The target is UDP-N-acetylmuramoyl-L-alanine--D-glutamate ligase, an enzyme of bacterial cell wall synthesis, from the Microgenomates group; the sequence used here may be a single domain of it. The site takes in a strand, one face of a helix and the loops around them.

Target sequence: MNFINKKVLILGLGINQGGVGAARFFASQGAKVKVTDLKQKGDLQVSIDQLKDFPNIEYTLGEHKYEDLDWADLIIRNPALLGLDMGINN

The starting design is a 74-residue minibinder: MTVEKEKSDGKITVKFTDDDGNSSTFIIESDDPDLEVEAKAELNDDGKTYTNKVYLKTDDGELVLIGSKTVYVS

Predicted complex (target, then binder):
């Protein structure tokens, strides 16, 4: 598998739910990583601090944007989304 | 806890379903046909929750945790 310059979207970062590990792994492999979560930055600060070694990770917090979904080659959709598996991009 | 994996149309769906029919779904959308995942539902020591885990399987056979969720089964 080759993830160099692959566009990876982590949909649902969470706290202690695998999203941090996914983001770190893909970034370490040379992927272009975006993270999106409905939680605000303040609620996710512990997880964001764990990603500071990868300053090129981009964040969309407090919302999900269609542009991020259209951008991605690989989407990791975590089940932390409340009651829905897809988020708000209908 | 039942675990179902389905791969179709560039999408891997991992669905964890309890005995009451409640489910949590992990989705990986990818243009890479060779992407492999493994899934485990592990009953926790409290006997009342599962930790549902999804791993990416690397070419070296290493498992990288890419998603998890602890759910109450009763």
């Amino acid at each position: 598998m080759n993830f160099i310059n692959k566009k990876v979207l982590i949909l649902g970062l969470g706290i202690n739910q695998g999203g941090v590990g996914a983001a770190r792994f893909f970034a370490s492999q040379g992927a272009k990583v975006k993270v999106t979560d409905l939680k605000q930055k303040g609620d996710l600060q512990v997880s964001i601090d764990q990603l500071k070694d990868f300053p090129n990770i981009e964040y969309t917090l407090g919302e999900h944007k269609y542009e991020d979904l259209d951008w991605a080659d690989l989407i990791i959709r975590n089940p932390a989304l409340l009651g829905l598996d897809m988020g708000i991009n209908n | 806890m039942t675990v179902e994996k389905e791969k179709s149309d560039g999408k891997i769906t991992v669905k964890f379903t309890d005995d009451d029919g409640n489910s949590s779904t992990f989705i990986i959308e990818s243009d890479d046909p060779d992407l492999e995942v493994e899934a485990k539902a592990e009953l926790n020591d409290d006997g009342k929750t599962y930790t549902n885990k999804v791993y990416l399987k690397t070419d070296d056979g290493e498992l990288v945790l890419i998603g998890s969720k602890t759910v109450y089964v009763s």

All structures here are computed, and every effect on binding is judged from a model's rating of the interface, with nothing measured.

At the start, the binder's third strand pairs with target I75 and R77 through backbone hydrogen bonds. Its fifth and sixth strands lie against target A22, F25 and F26 on the helix, and reach nearby target M1 and F3. Each variant is made from the running best, initially the starting design, and compared with it. Edits always name binder residues.

The first variant is F26D+V64F. Binder F26 rests on target P79, and binder V64 on target F25. Computed binding goes down sharply, and the model cannot place the binder reliably. A charge on a nonpolar surface and a bulky ring in a valine's space are both plausible causes.

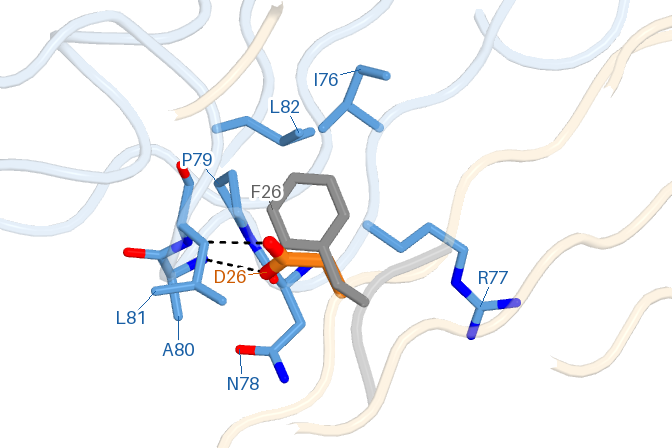
F26D beside target I76, R77, N78 and P79, with the old side chain gray, the new one orange and target residues blue. The close-ups each come from a single predicted structure, whose polar contacts are dashed; the text counts only contacts that most of the models share.

In I28V+K69F, the old isoleucine touches target I76 and the old lysine touches target P79. The variant scores above the start and becomes the running best. Binder V28 keeps its contact, while F69 covers both P79 and L81 of the target. An aromatic ring probably suits this nonpolar loop better than a charged chain, although the valine may contribute too.

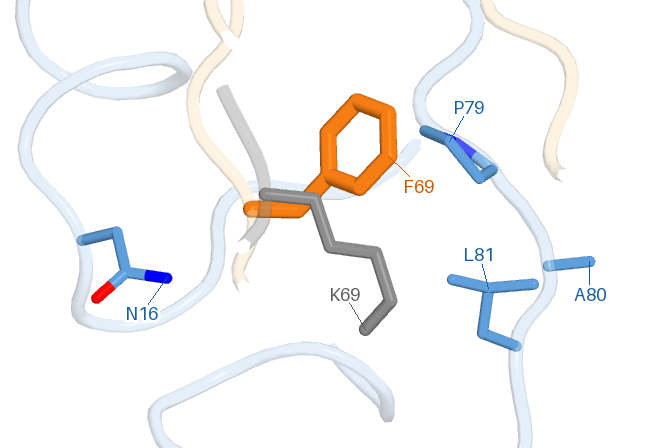
K69F with target N16, P79, A80 and L81.

Next comes F26Y+I27L+L56P. Binder F26 lies against target I76, N78 and P79, binder I27 pairs with target R77, and binder L56 meets target F25 and F26. The modelled interaction gets much weaker, with no dependable pose. Proline is a natural suspect, since it lacks the backbone NH that a strand uses for pairing, but any of the edits could be involved.

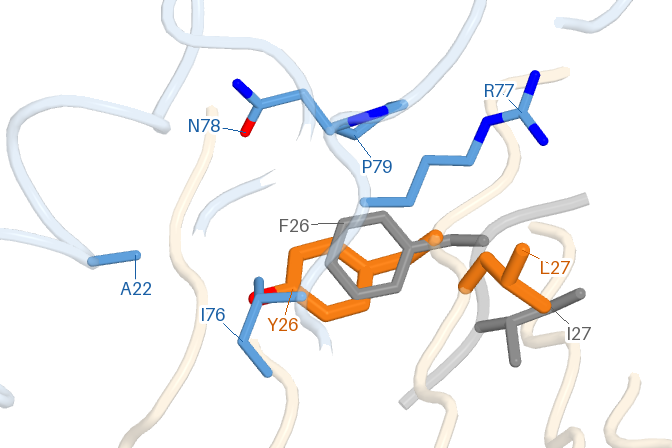
F26Y and I27L near target I76, R77, N78 and P79.

S24T+L35I+T58L changes a serine on target P79, a loop leucine on target M1 and F3, and a threonine on target F25. Computed binding goes up, and all three edits are carried forward. Binder T24 and L58 keep those partners, while I35 only grazes target L74. Binder D31 also gains a backbone hydrogen bond to target D73. Leucine may match the F25 ring better than polar threonine, though its share of the gain is not isolated.

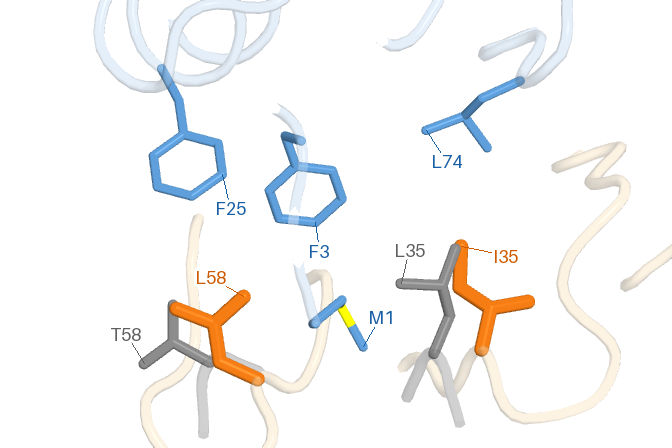
L35I and T58L among target M1, F3, F25 and L74.

F26V+D31W replaces the ring on target I76, N78 and P79, along with an aspartate that forms a salt bridge to target K6 but sits near the like charge of target D73. The score is about level, so the running best stays. Binder V26 makes only faint contact, whereas W31 spreads over target M1, F3, K6, D73 and L74. A gain in one place may offset a loss in the other.

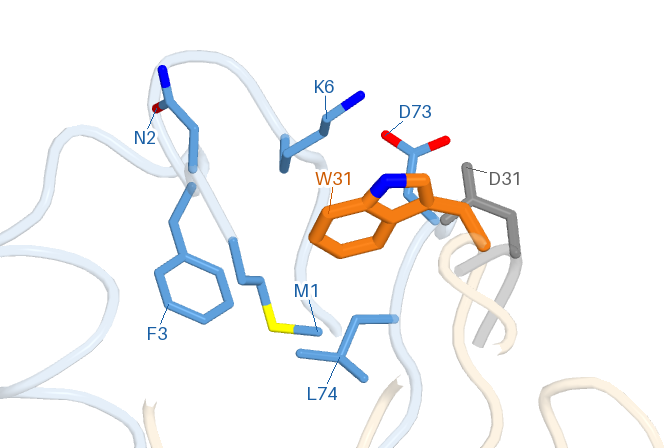
D31W with target M1, F3, K6, D73 and L74.

In T70A+Y72W, the threonine just brushes target M86 and the tyrosine hydrogen bonds to target D85. Computed binding is essentially unchanged, and neither edit is kept. Neither new residue holds a lasting contact with the target, which suggests that the old contacts at this edge matter little.

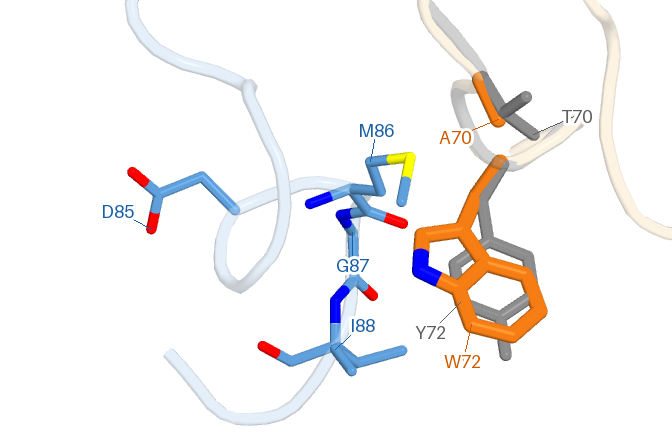
Y72W and T70A near target D85, M86, G87 and I88.

L58M+L65H+S68G alters the leucine on target F25, a leucine skimming target Q17, G18, G21 and A22, and a serine whose backbone bonds to target N16. This variant scores below the running best. Binder M58 moves to target M1 and F3, H65 stays marginal, and G68 loses the hydrogen bond. The salt bridge from binder E29 to target R77 also disappears, so the cost may be spread over several places.

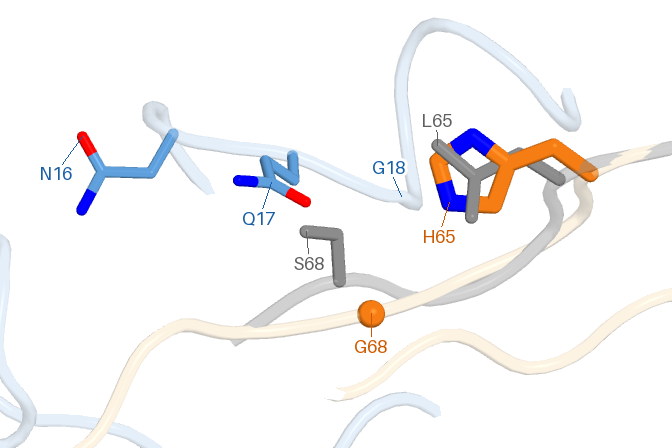
L65H and S68G beside target N16, Q17 and G18.

V28Q+E29R+L65K involves the valine on target I76, the glutamate that pairs with target I75 and attracts target R77, and the lightly engaged leucine. The modelled interaction gets far weaker. The binder slips along the target strand, so that its I27 pairs with target I75 instead of R77, and its R29 with target D73. Binder Q28 leaves target I76, and K65 finds no stable partner. Reversing the charge next to target R77 plausibly encourages this change of register.

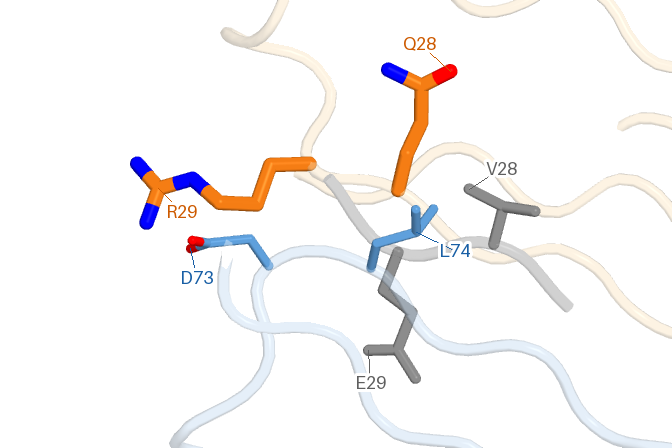
E29R and V28Q near target D73 and L74, with the old binder overlaid on the variant.

F26Y+E29D adds a hydroxyl to the ring on target I76, N78 and P79, and shortens the acid facing target R77. Computed binding goes down. Binder Y26 keeps the same neighbours and D29 keeps the salt bridge, though it no longer lies against target R77. Nearby, binder D31 loses its bonds to target K6 and D73. Even conservative edits can apparently loosen the end of the paired strand.

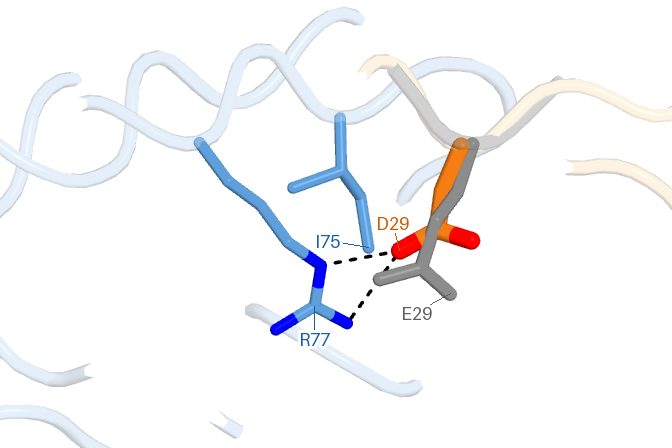
E29D with target I75 and R77.

L56N+S68D changes the leucine nestled among target M1, F3 and F26, and the serine bonded to target N16. The variant scores far below the running best and has no reliable placement. A polar amide is probably a poor partner for that oily cluster, though the added charge could also hurt.

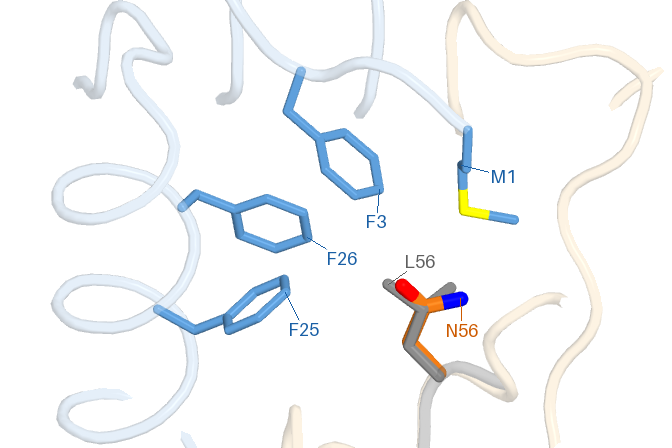
L56N against target M1, F3, F25 and F26, with the variant overlaid on the earlier pose.

F26Y+D31N+L56Q edits the ring on target P79, the aspartate paired with target K6, and the same leucine. Computed binding drops steeply, and the model settles on no pose. Tyrosine at binder position 26 has already proved compatible with a pose, so suspicion falls more on the amide at 56, perhaps with the loss of charge at 31.

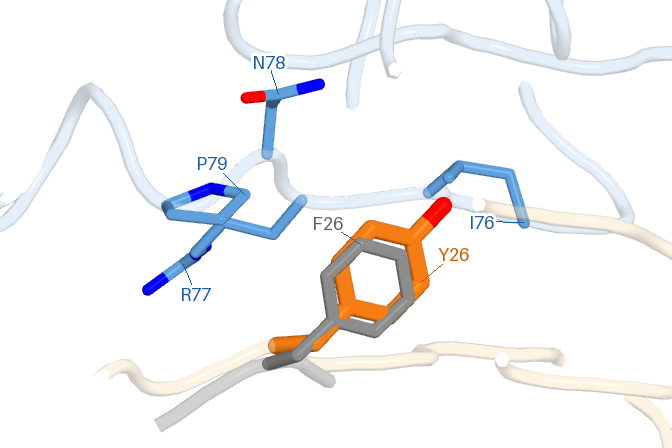
F26Y beside target I76, R77, N78 and P79.

In S30P+L56G, the serine has only slight contact with target D73 and L74, while the leucine sits on target M1, F3 and F26. The modelled interaction gets much weaker, again without a trustworthy pose. Glycine would leave the cluster uncovered, and proline may distort the pairing strand. Every replacement of binder L56 has now coincided with a lost pose, though always alongside other edits.

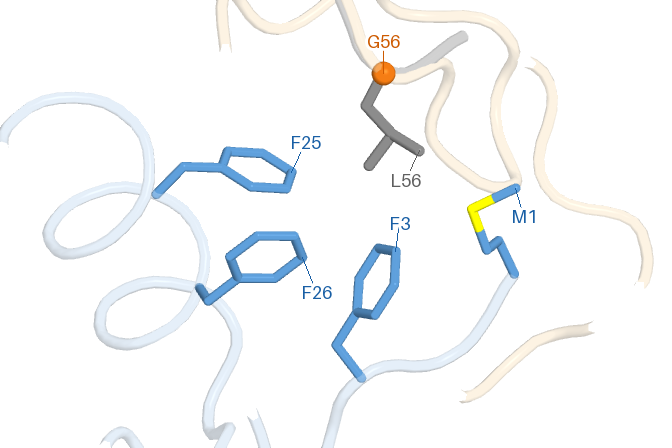
L56G with target M1, F3, F25 and F26, the variant overlaid on the earlier pose.

I35T+G67D changes two residues with faint contacts, the isoleucine near target L74 and the glycine near target G18 and N78. The result scores far below the running best. Binder T35 grazes target M1, and D67 gains a hydrogen bond to the backbone of target G18, but binder L58 leaves target F25 and binder S68 releases target N16. The new bond may not repay the cost of fitting a charge into a glycine's space.

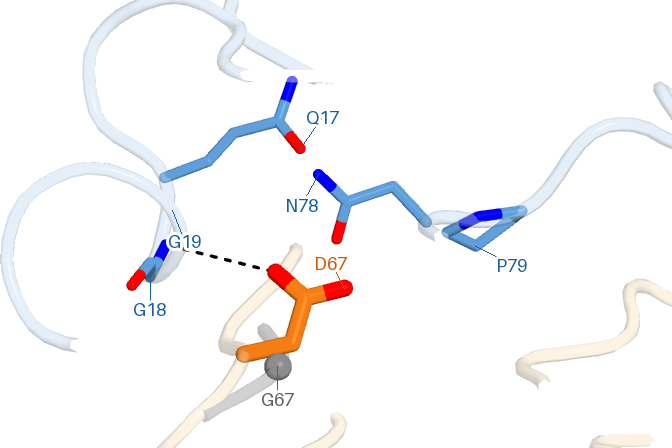
G67D near target Q17, G18, G19 and N78.

L58A+F69M+Y72H replaces the residues on target F25, on target P79 and L81, and on target D85. Computed binding goes down by a wide margin. Binder A58 and H72 make no lasting contact, and M69 retains target P79 but not L81. Since the D85 contact was lost earlier at no evident cost, the reduced nonpolar coverage is the likelier cause.

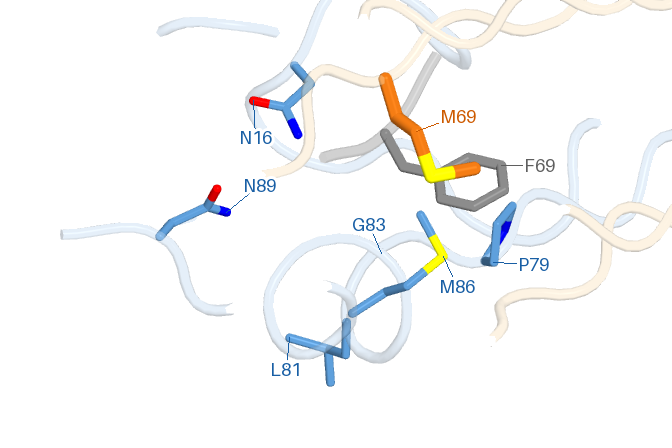
F69M with target N16, P79, L81 and M86.

L65A+Y72P trims the leucine skimming target Q17 through A22 and removes the tyrosine bonded to target D85. The modelled interaction gets stronger, making this the running best. Binder A65 only grazes target A22 and P72 has no steady partner, but binder T24 now reaches target L81 and binder I66 meets target F26. The edited residues' own contacts do not explain the gain; the binder may simply seat better.

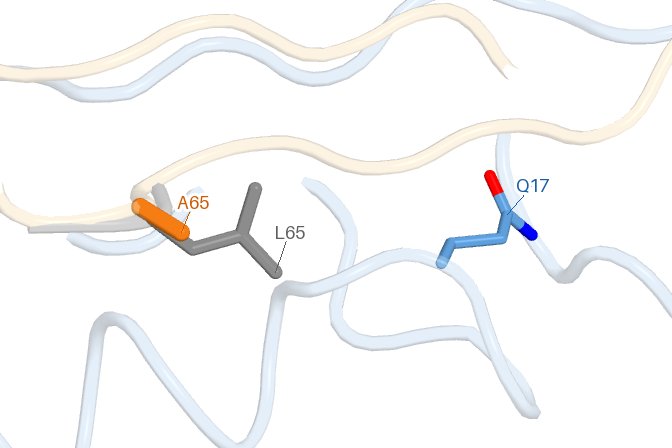
L65A beside target Q17.

In E29V+I66K, the glutamate now holds the target only by its backbone bond to I75, and the isoleucine lies on target A22 and F26. The variant scores far below the running best, with no credible pose. Lysine would bring a charge onto the nonpolar helix face, a likely penalty, while valine removes the acid near target R77.

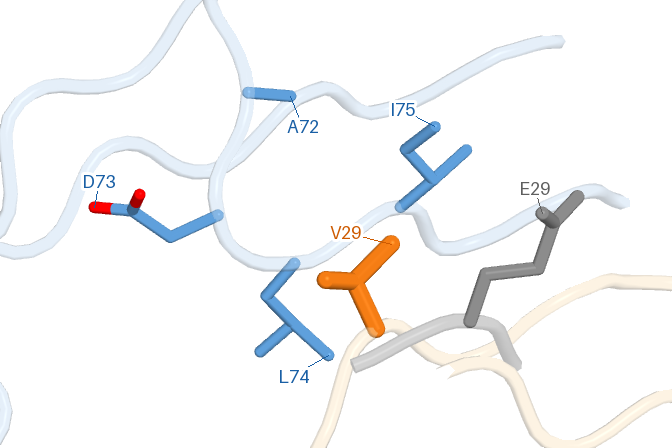
E29V near target D73, L74 and I75, with the variant overlaid on the earlier pose.

E29S+I66T puts small hydroxyl-bearing residues at those same positions, by target I75 and by target A22 and F26. Computed binding falls heavily, and the placement is again uncertain. Threonine is branched like isoleucine but smaller and more polar, so it may cover the helix poorly. Because both variants also change binder E29, the two positions' effects cannot be separated.

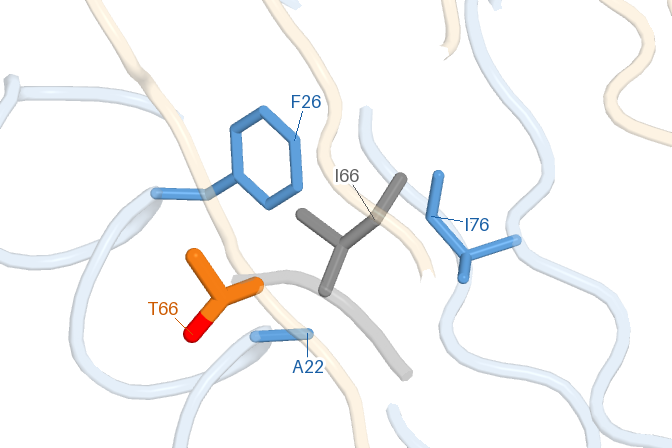
I66T with target A22, F26 and I76, the variant overlaid on the earlier pose.

T24N+F26L+F69L changes the threonine on target L81 and both rings around target P79. The modelled interaction gets far weaker. Binder N24 and L69 do not reach target L81, and L26 keeps target N78 and P79 but loses I76. Hydrophobicity alone seems insufficient here, with the size and shape of the side chains probably mattering too.

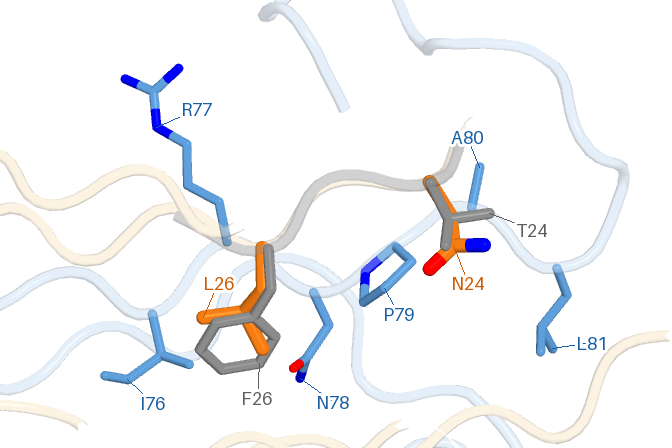
F26L and T24N beside target I76, N78, P79 and L81.

I27D+S30W+V64M edits the isoleucine paired with target R77, the serine near target D73 and L74, and the valine on target F25. It scores far below the running best. Binder D27 and M64 keep their partners, and W30 adds contact with target F3, K6 and L74, but binder D31 loses its bonds to target K6 and D73. The tryptophan may crowd its neighbour, and aspartate is generally a poor strand former.

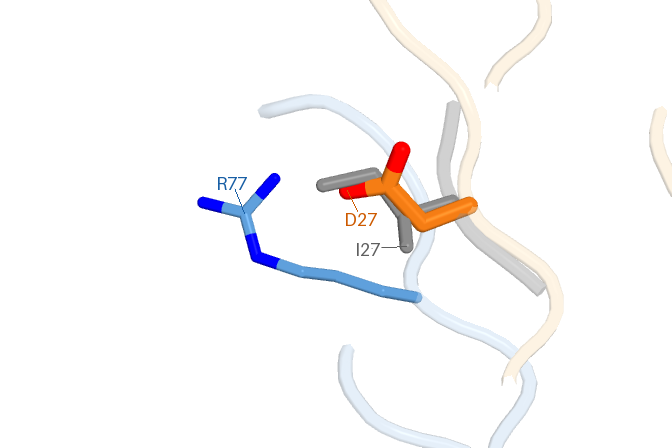
I27D with target R77.

The best design overall carries I28V+K69F, S24T+L35I+T58L and L65A+Y72P. It scores far above the start, and its interface is predicted with confidence.

Final sequence: MTVEKEKSDGKITVKFTDDDGNSTTFIVESDDPDIEVEAKAELNDDGKTYTNKVYLKLDDGELVAIGSFTVPVS

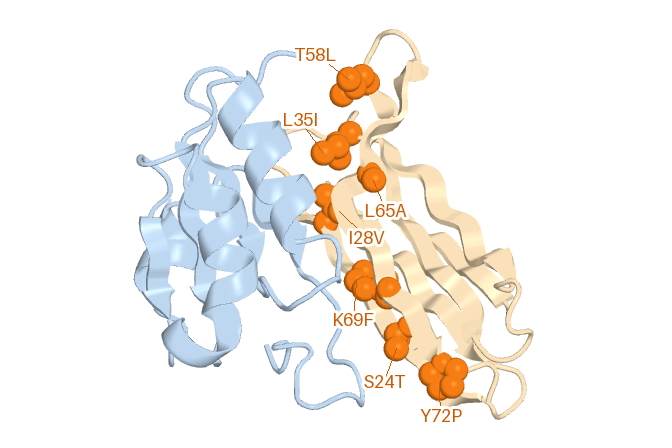
The final complex, with the target pale blue, the binder pale orange and side chains that differ from the start as orange spheres.

The predictions favor a binder that pairs along the target strand and covers the nonpolar surfaces on either side. Binder I27, E29 and D31 hold the register through backbone bonds to target R77, I75 and D73, with V28 resting on target I76 and D31 forming a salt bridge to target K6. Glutamate is the best-supported choice at 29, although its own salt bridge is absent from the final model.

Around target P79 and L81, the models prefer phenylalanine at binder positions 26 and 69, with threonine at 24; valine at 26 held level only in the company of W31. Against target F3, A22, F25 and F26, they favor aliphatic side chains: leucine at 56 and 58, valine at 64 and isoleucine at 66. Binder position 65 can be small, and 72 needs no target contact.

Judging from these mostly combined edits, the things to avoid are polar or charged residues on the nonpolar patches, smaller side chains at 56, 58 and 69, proline within the contacting strands, a positive charge at 29 and an acid in place of G67. An added contact is not expected to help if it displaces those already holding the binder in place.